Student: Which surface of the target, malonate decarboxylase acyl carrier protein, does this nanobody cover?

The target sequence is: MESFLFTHPATKSIDRPAHVGVVGSGDLEIILEPNDQATVEVSIRTHVTGHKATWEAVIKRFFEQHDIAANVKINDFGATPGMVAMRLAQAVEVSSYD

The starting nanobody is: EVQLVESGGGLVQAGGSLRLSCAASGFTVSDSDMGWYRQAPGKQRVVVASISDDGIIKYPDSVKGRFTISRDNAKNTVYLQMNSLKPEDTAVYYCAKFGWAGPSAQHWGQGTQVTVSS

Modelled complex:
């Protein structure tokens, strides 16, 4: 198991908390909570080691394209980069009113 | 050891300009996402400019067109040019480092005061 912490500046709050995904092989769980720090803070726990550079690229790319201020907790059970991006997009959508 | 030292704050009349500097040590500014934040008395700290390691720059609407973030990699320094200053820009301005880290992913300077008189 590996853990990573990423931060990125953000200007927009989320409207409500979000909880998406499942604990299962090839998937991940994501929890978004609002914060008042003008920052996205991403805490990652993964059961698959040796992919730090891949995590860095996927997470940085996503939050450069999605301006949200939130605390994000990721519990990964071996998701592909595409699944990570899809679940993150789902979480952001759920965190918004309409 | 990461250190960020802000300078260039002061008292300025509304409509005036200031240039803030953030001298960094212990890391290379071009390898990190960097930002300027401000905190007015009794208010939350908010971002006023950011620059990614790839050079992507963002501003909130409240300062867009008036503030410009830049960096000088040879001096390992980040700048904030503030033009058309308004009394509501009065705050302590902080330089911040972002990205991936061990125990702490974020580092702050000690801040520089900017006061804009009407």
């Amino acid at each position: 198991m590996e853990s990573f912490l990423f931060t990125h500046p953000a200007t927009k709050s989320i409207d409500r908390p979000a909880h998406v995904g499942v604990v299962g092989s090839g998937d991940l769980e994501i929890i978004l909570e609002p914060n008042d720090q003008a920052t996205v803070e991403v805490s990652i726990r993964t059961h698959v080691t040796g992919h730090k550079a891949t995590w860095e690229a996927v997470i940085k790319r996503f939050f450069e394209q999605h301006d949200i201020a939130a605390n994000v907790k990721i519990n990964d059970f071996g998701a592909t980069p595409g699944m990570v991006a899809m679940r993150l997009a789902q979480a952001v959508e759920v965190s918004s009113y309409d | 050891e990461v250190q960020l030292v802000e300078s260039g704050g002061g008292l300025v009349q509304a409509g005036g300009s200031l240039r803030l500097s953030c001298a960094a040590s212990g890391f290379t500014v071009s390898d990190s996402d960097m930002g300027w934040y401000r905190q007015a008395p009794g208010k939350q700290r908010v971002v006023v400019a950011s620059i990614s390691d790839d050079g992507i720059i963002k501003y909130p609407d409240s300062v867009k067109g008036r503030f410009t973030i830049s960096r000088d990699n040879a001096k390992n320094t980040v700048y904030l040019q503030m033009n058309s200053l308004k009394p509501e820009d009065t705050a302590v301005y902080y330089c911040a480092k972002f990205g991936w880290a061990g125990p702490s992913a974020q580092h702050w300077g000690q801040g520089t005061q900017v006061t804009v008189s009407s």

Tutor: It covers a strand near the target's N-terminus, a neighboring loop and part of a helix. The binder's CDR3 runs along target residues Phe4 to Pro9 and reaches Trp55 and Glu56 on the helix, while its framework meets target Asp36 to Thr39. Numbering is sequential along each chain, with no antibody scheme. All structures and mutation effects here come from computational prediction, not measurement.

Student: What does I56T in the binder's CDR2 do?

Tutor: Ile56 has no lasting contact with the target, and the mutation is predicted to be neutral. Threonine finds no partner either, which probably explains the indifference. The parent sequence, meaning the best design so far, stays as it is.

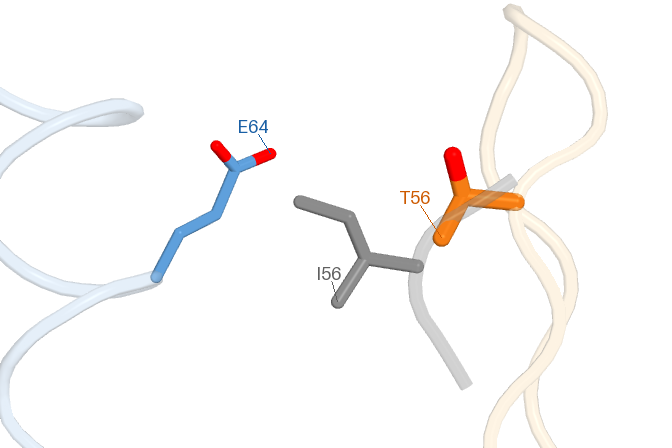
I56T near target Glu64, with the old side chain in gray, the new one in orange and the target in blue. These views use one predicted model apiece and draw its polar contacts as dashes; only those that persist from model to model count as bonds in the text.

Student: And G99H, in CDR3?

Tutor: Gly99 hydrogen-bonds through its backbone to target Thr7. With histidine the design is predicted to bind worse, so glycine stays. The new residue cannot be placed reliably, but there may be little room for a side chain so near the target strand.

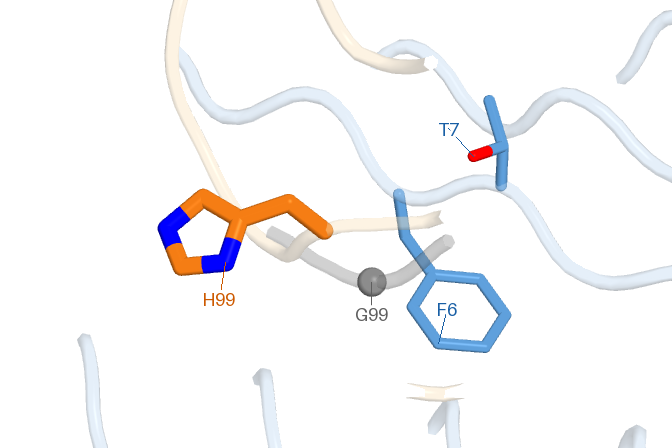
G99H with target Phe6 and Thr7.

Student: What about G102E, further along that loop?

Tutor: Gly102 makes no consistent contact. This design is predicted to bind better and becomes the parent sequence. Glu102 has no regular partner either, although binder Ala101 now rests against target Leu5. Replacing a flexible glycine may steady the loop.

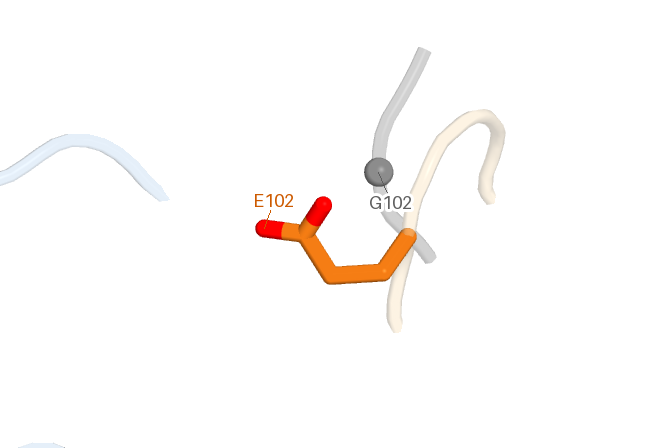
G102E, with no target residue close enough to be drawn.

Student: How does W100F fare?

Tutor: Binder Trp100 lies between strand and helix, against target Phe4, Leu5, Phe6, Ile44, Trp55, Glu56 and Ile59. The mutation is predicted to be beneficial and is carried forward. Phenylalanine gives up Leu5 and Ile59 but adds Lys52. The pose shifts, bringing binder Pro103 onto target Ser3 and Phe4, so the smaller ring perhaps lets CDR3 settle more comfortably.

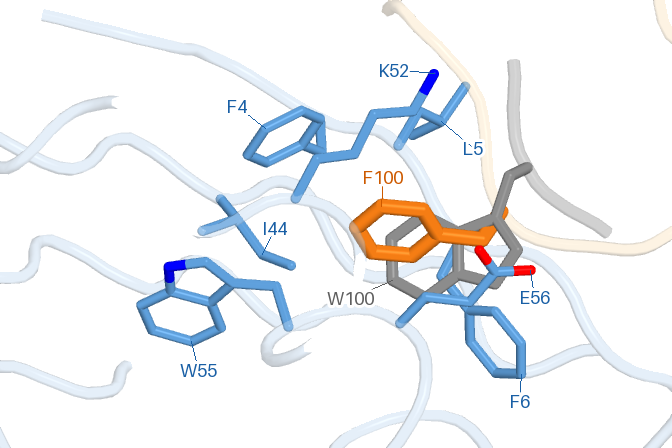
W100F among target Phe4, Phe6, Lys52, Trp55 and Glu56.

Student: What happens with F100K?

Tutor: Phe100 touches the target's aromatic cluster of Phe4, Phe6 and Trp55, but also acidic Glu56. Lysine is predicted to be strongly deleterious and is dropped. No trustworthy pose emerges, though putting a charge among those rings is probably costly.

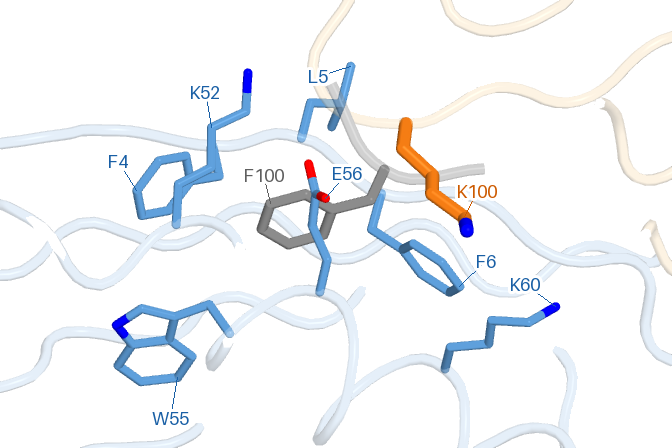
F100K with target Phe4, Phe6, Trp55, Glu56 and Lys60.

Student: And A101R, next door?

Tutor: Ala101 shares a backbone hydrogen bond with target Leu5. The design is predicted to bind far better, making it the new parent sequence. Arginine keeps that bond and also lies against Leu5, plausibly using its long hydrocarbon stem. The framework may contribute too: binder Arg45 gains a salt bridge with target Glu41, and binder Val46 and Val47 engage target Gln37.

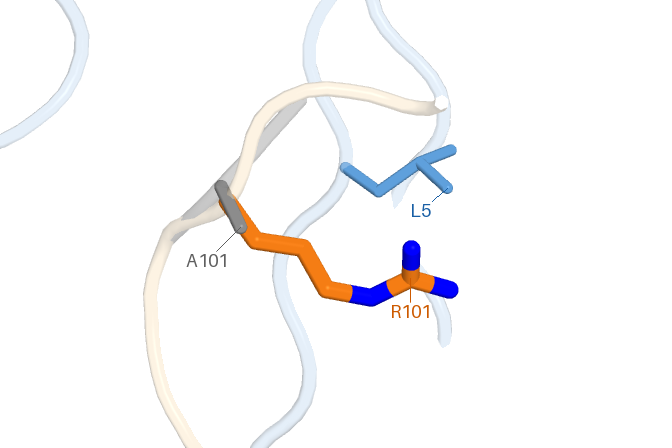
A101R beside target Leu5.

Student: Back in CDR2, what does K58R do?

Tutor: In this parent sequence, Lys58 only grazes target Thr11. Predicted binding is about the same, so lysine remains. Arginine merely brushes target Pro9, suggesting that the position is peripheral.

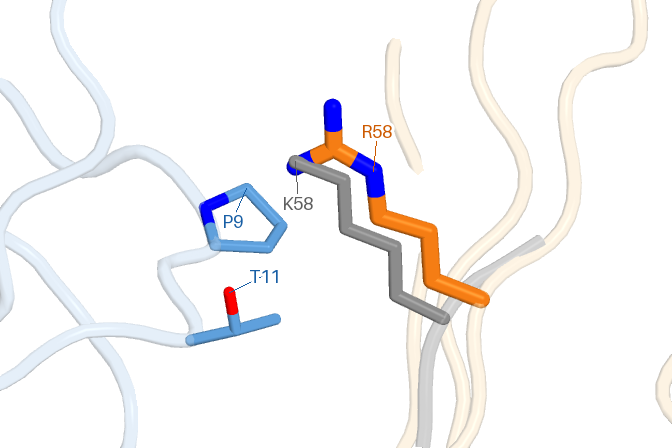
K58R with target Pro9 and Thr11.

Student: How about R101S?

Tutor: Arg101 holds target Leu5 through both backbone bonding and packing. With serine, the design is predicted to bind far worse, and arginine stays. Serine retains the backbone bond and adds another hydrogen bond to the Leu5 backbone, but the packing disappears. The extra bond apparently cannot replace it.

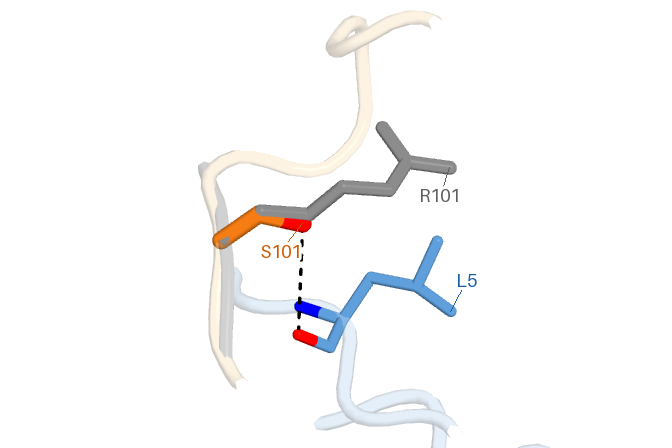
R101S beside target Leu5.

Student: What comes of F100I?

Tutor: Phe100 now sits against target Phe4, Phe6, Lys52, Trp55 and Glu56. The mutation is predicted to be deleterious and is not kept. Isoleucine loses Phe6, so a branched side chain, although hydrophobic, seems to fill this site less well than a flat ring.

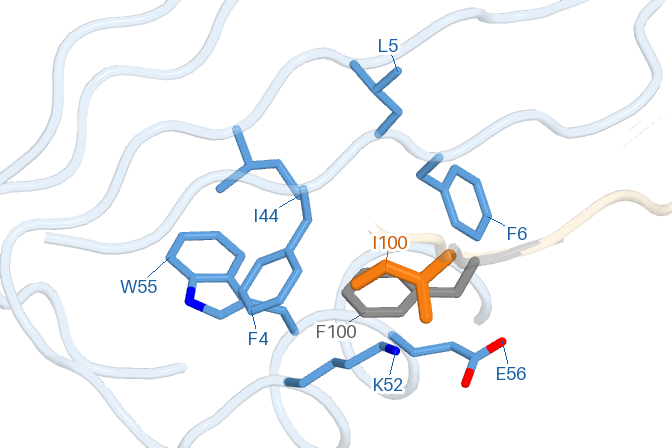
F100I among target Phe4, Phe6, Lys52, Trp55 and Glu56.

Student: And P103K, also in CDR3?

Tutor: Pro103 rests on target Ser3 and Leu5. The lysine design is predicted to bind much worse, so proline stays. Lysine touches only Ser3, and the framework's bonds to target Glu41 and Gln37 are lost. Proline's rigid ring likely shapes the loop as well as covering Leu5.

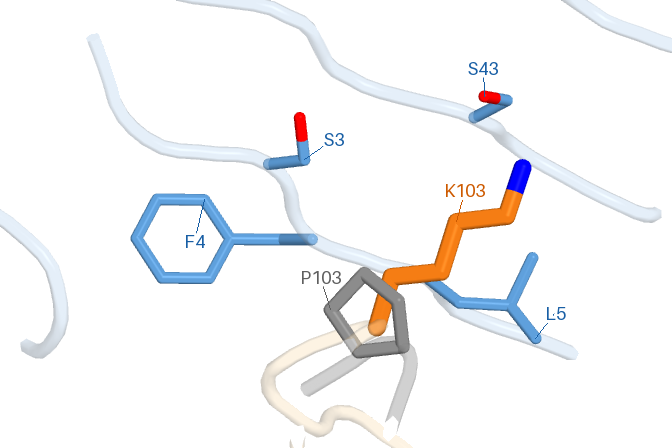
P103K with target Ser3, Phe4, Leu5 and Ser43.

Student: F100Y adds a hydroxyl to the ring. What follows?

Tutor: Phe100 spans the gap from target Phe4 and Phe6 to the helix. This addition is predicted to be strongly deleterious, leaving the parent sequence unchanged. Tyrosine keeps only target Phe4 and Lys52. Its hydroxyl probably lacks room or a bonding partner there and displaces the ring.

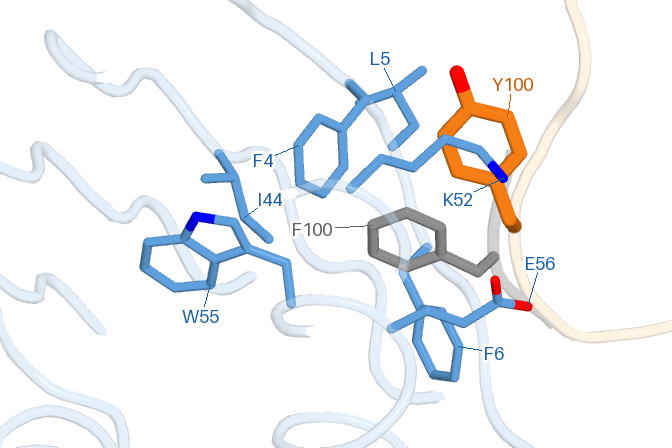
F100Y among target Phe4, Phe6, Lys52, Trp55 and Glu56.

Student: What does E102D do?

Tutor: By now, binder Glu102 forms a salt bridge with target Lys52. The aspartate design is predicted to bind worse and is set aside. That bridge survives, while the one from binder Arg45 to target Glu41 goes. The shorter side chain may tug the binder out of position, but the local contacts do not settle it.

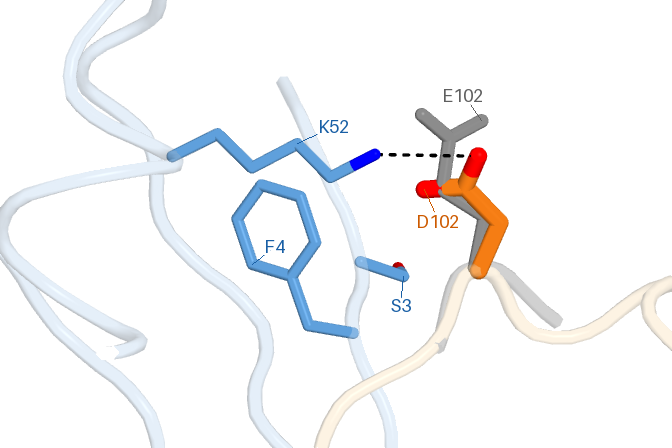
E102D with target Ser3, Phe4 and Lys52.

Student: And R101Y?

Tutor: Arg101 lies along target Leu5 and bonds to its backbone. Tyrosine is predicted to be deleterious, so arginine is retained. The backbone bond persists without the packing, as with alanine and serine, which suggests that a long, flexible side chain suits this spot.

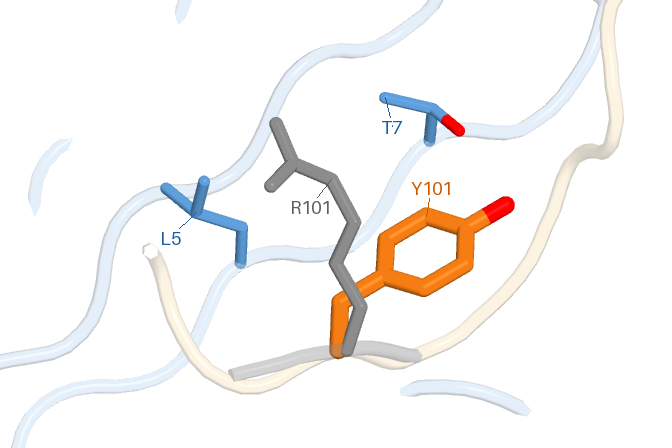
R101Y with target Leu5 and Thr7.

Student: What about F98L, near the start of CDR3?

Tutor: Phe98 covers target Thr7 and Pro9. With leucine the design is predicted to bind worse, and it is discarded. Leucine touches both residues, but framework contacts with target Gln37 and Glu41 vanish as binder Asp33 and Lys58 engage target His8 and Pro9. The smaller side chain may change how the nanobody sits.

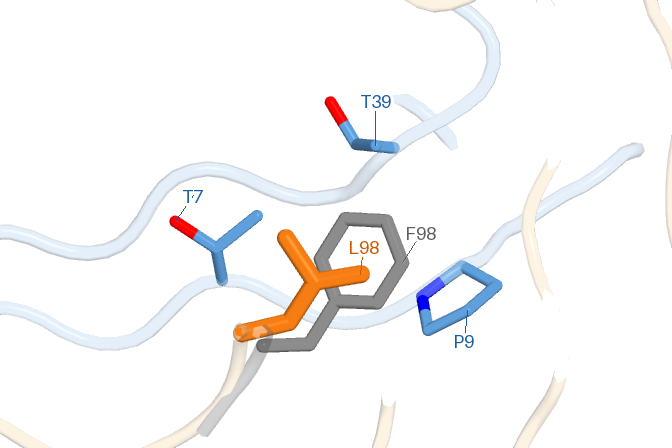
F98L with target Thr7, Pro9 and Thr39.

Student: What does F100L do?

Tutor: Phe100 contacts target Phe4, Phe6, Lys52, Trp55 and Glu56. Leucine is predicted to be deleterious and is not adopted. It keeps all of these but Trp55, so, like isoleucine, it seems unable to span the aromatic cluster.

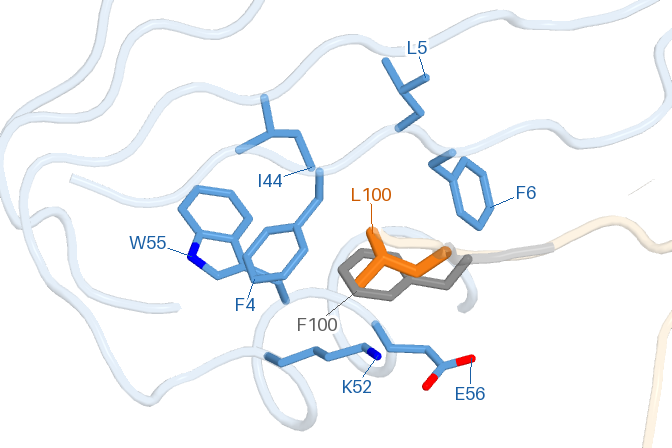
F100L among target Phe4, Phe6, Lys52, Trp55 and Glu56.

Student: How does F98Y compare with the parent sequence?

Tutor: Binder Phe98 lies over target Thr7 and Pro9. The tyrosine design is predicted to bind far worse, so phenylalanine stays. Tyrosine touches the same residues, leaving the drop unexplained by contacts. Burying its hydroxyl is one possible cost.

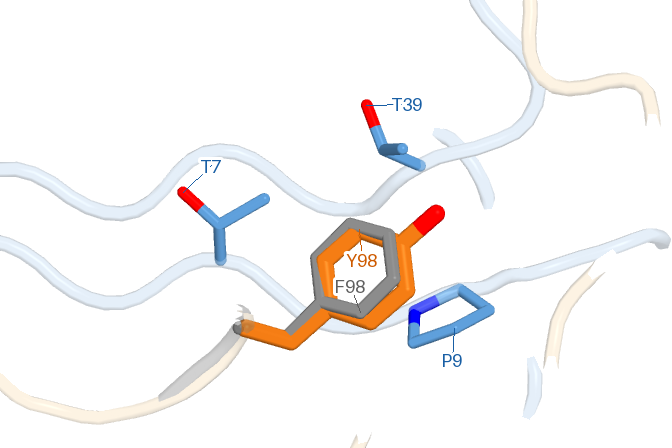
F98Y with target Thr7, Pro9 and Thr39.

Student: Which design is best overall?

Tutor: The one carrying W100F, A101R and G102E. It is predicted to bind far better than the starting nanobody, with a confidently modelled interface.

Its sequence is: EVQLVESGGGLVQAGGSLRLSCAASGFTVSDSDMGWYRQAPGKQRVVVASISDDGIIKYPDSVKGRFTISRDNAKNTVYLQMNSLKPEDTAVYYCAKFGFREPSAQHWGQGTQVTVSS

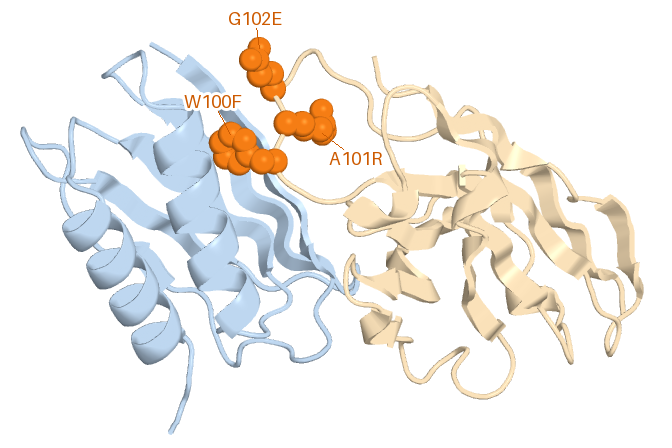
The whole final complex, with the target pale blue, the binder pale orange and the side chains changed by W100F, A101R and G102E as orange spheres.

Student: What does this target want from a binder?

Tutor: The predictions favor a CDR3 that pairs its backbone with target Leu5 and Thr7, supported by framework contacts from target Gln37 to Glu41. In the binder, they favor phenylalanine at 98 over the target strand, glycine at 99, and phenylalanine at 100 in the aromatic cluster. They also prefer a long arginine at 101 and a rigid proline at 103 against target Leu5, with glutamate at 102 reaching target Lys52. They disfavor hydroxylated rings or aliphatic replacements at 98 and 100, lysine or the larger tryptophan at 100, histidine at 99, a shorter acid at 102, and replacements at 101 or 103 that give up packing against target Leu5.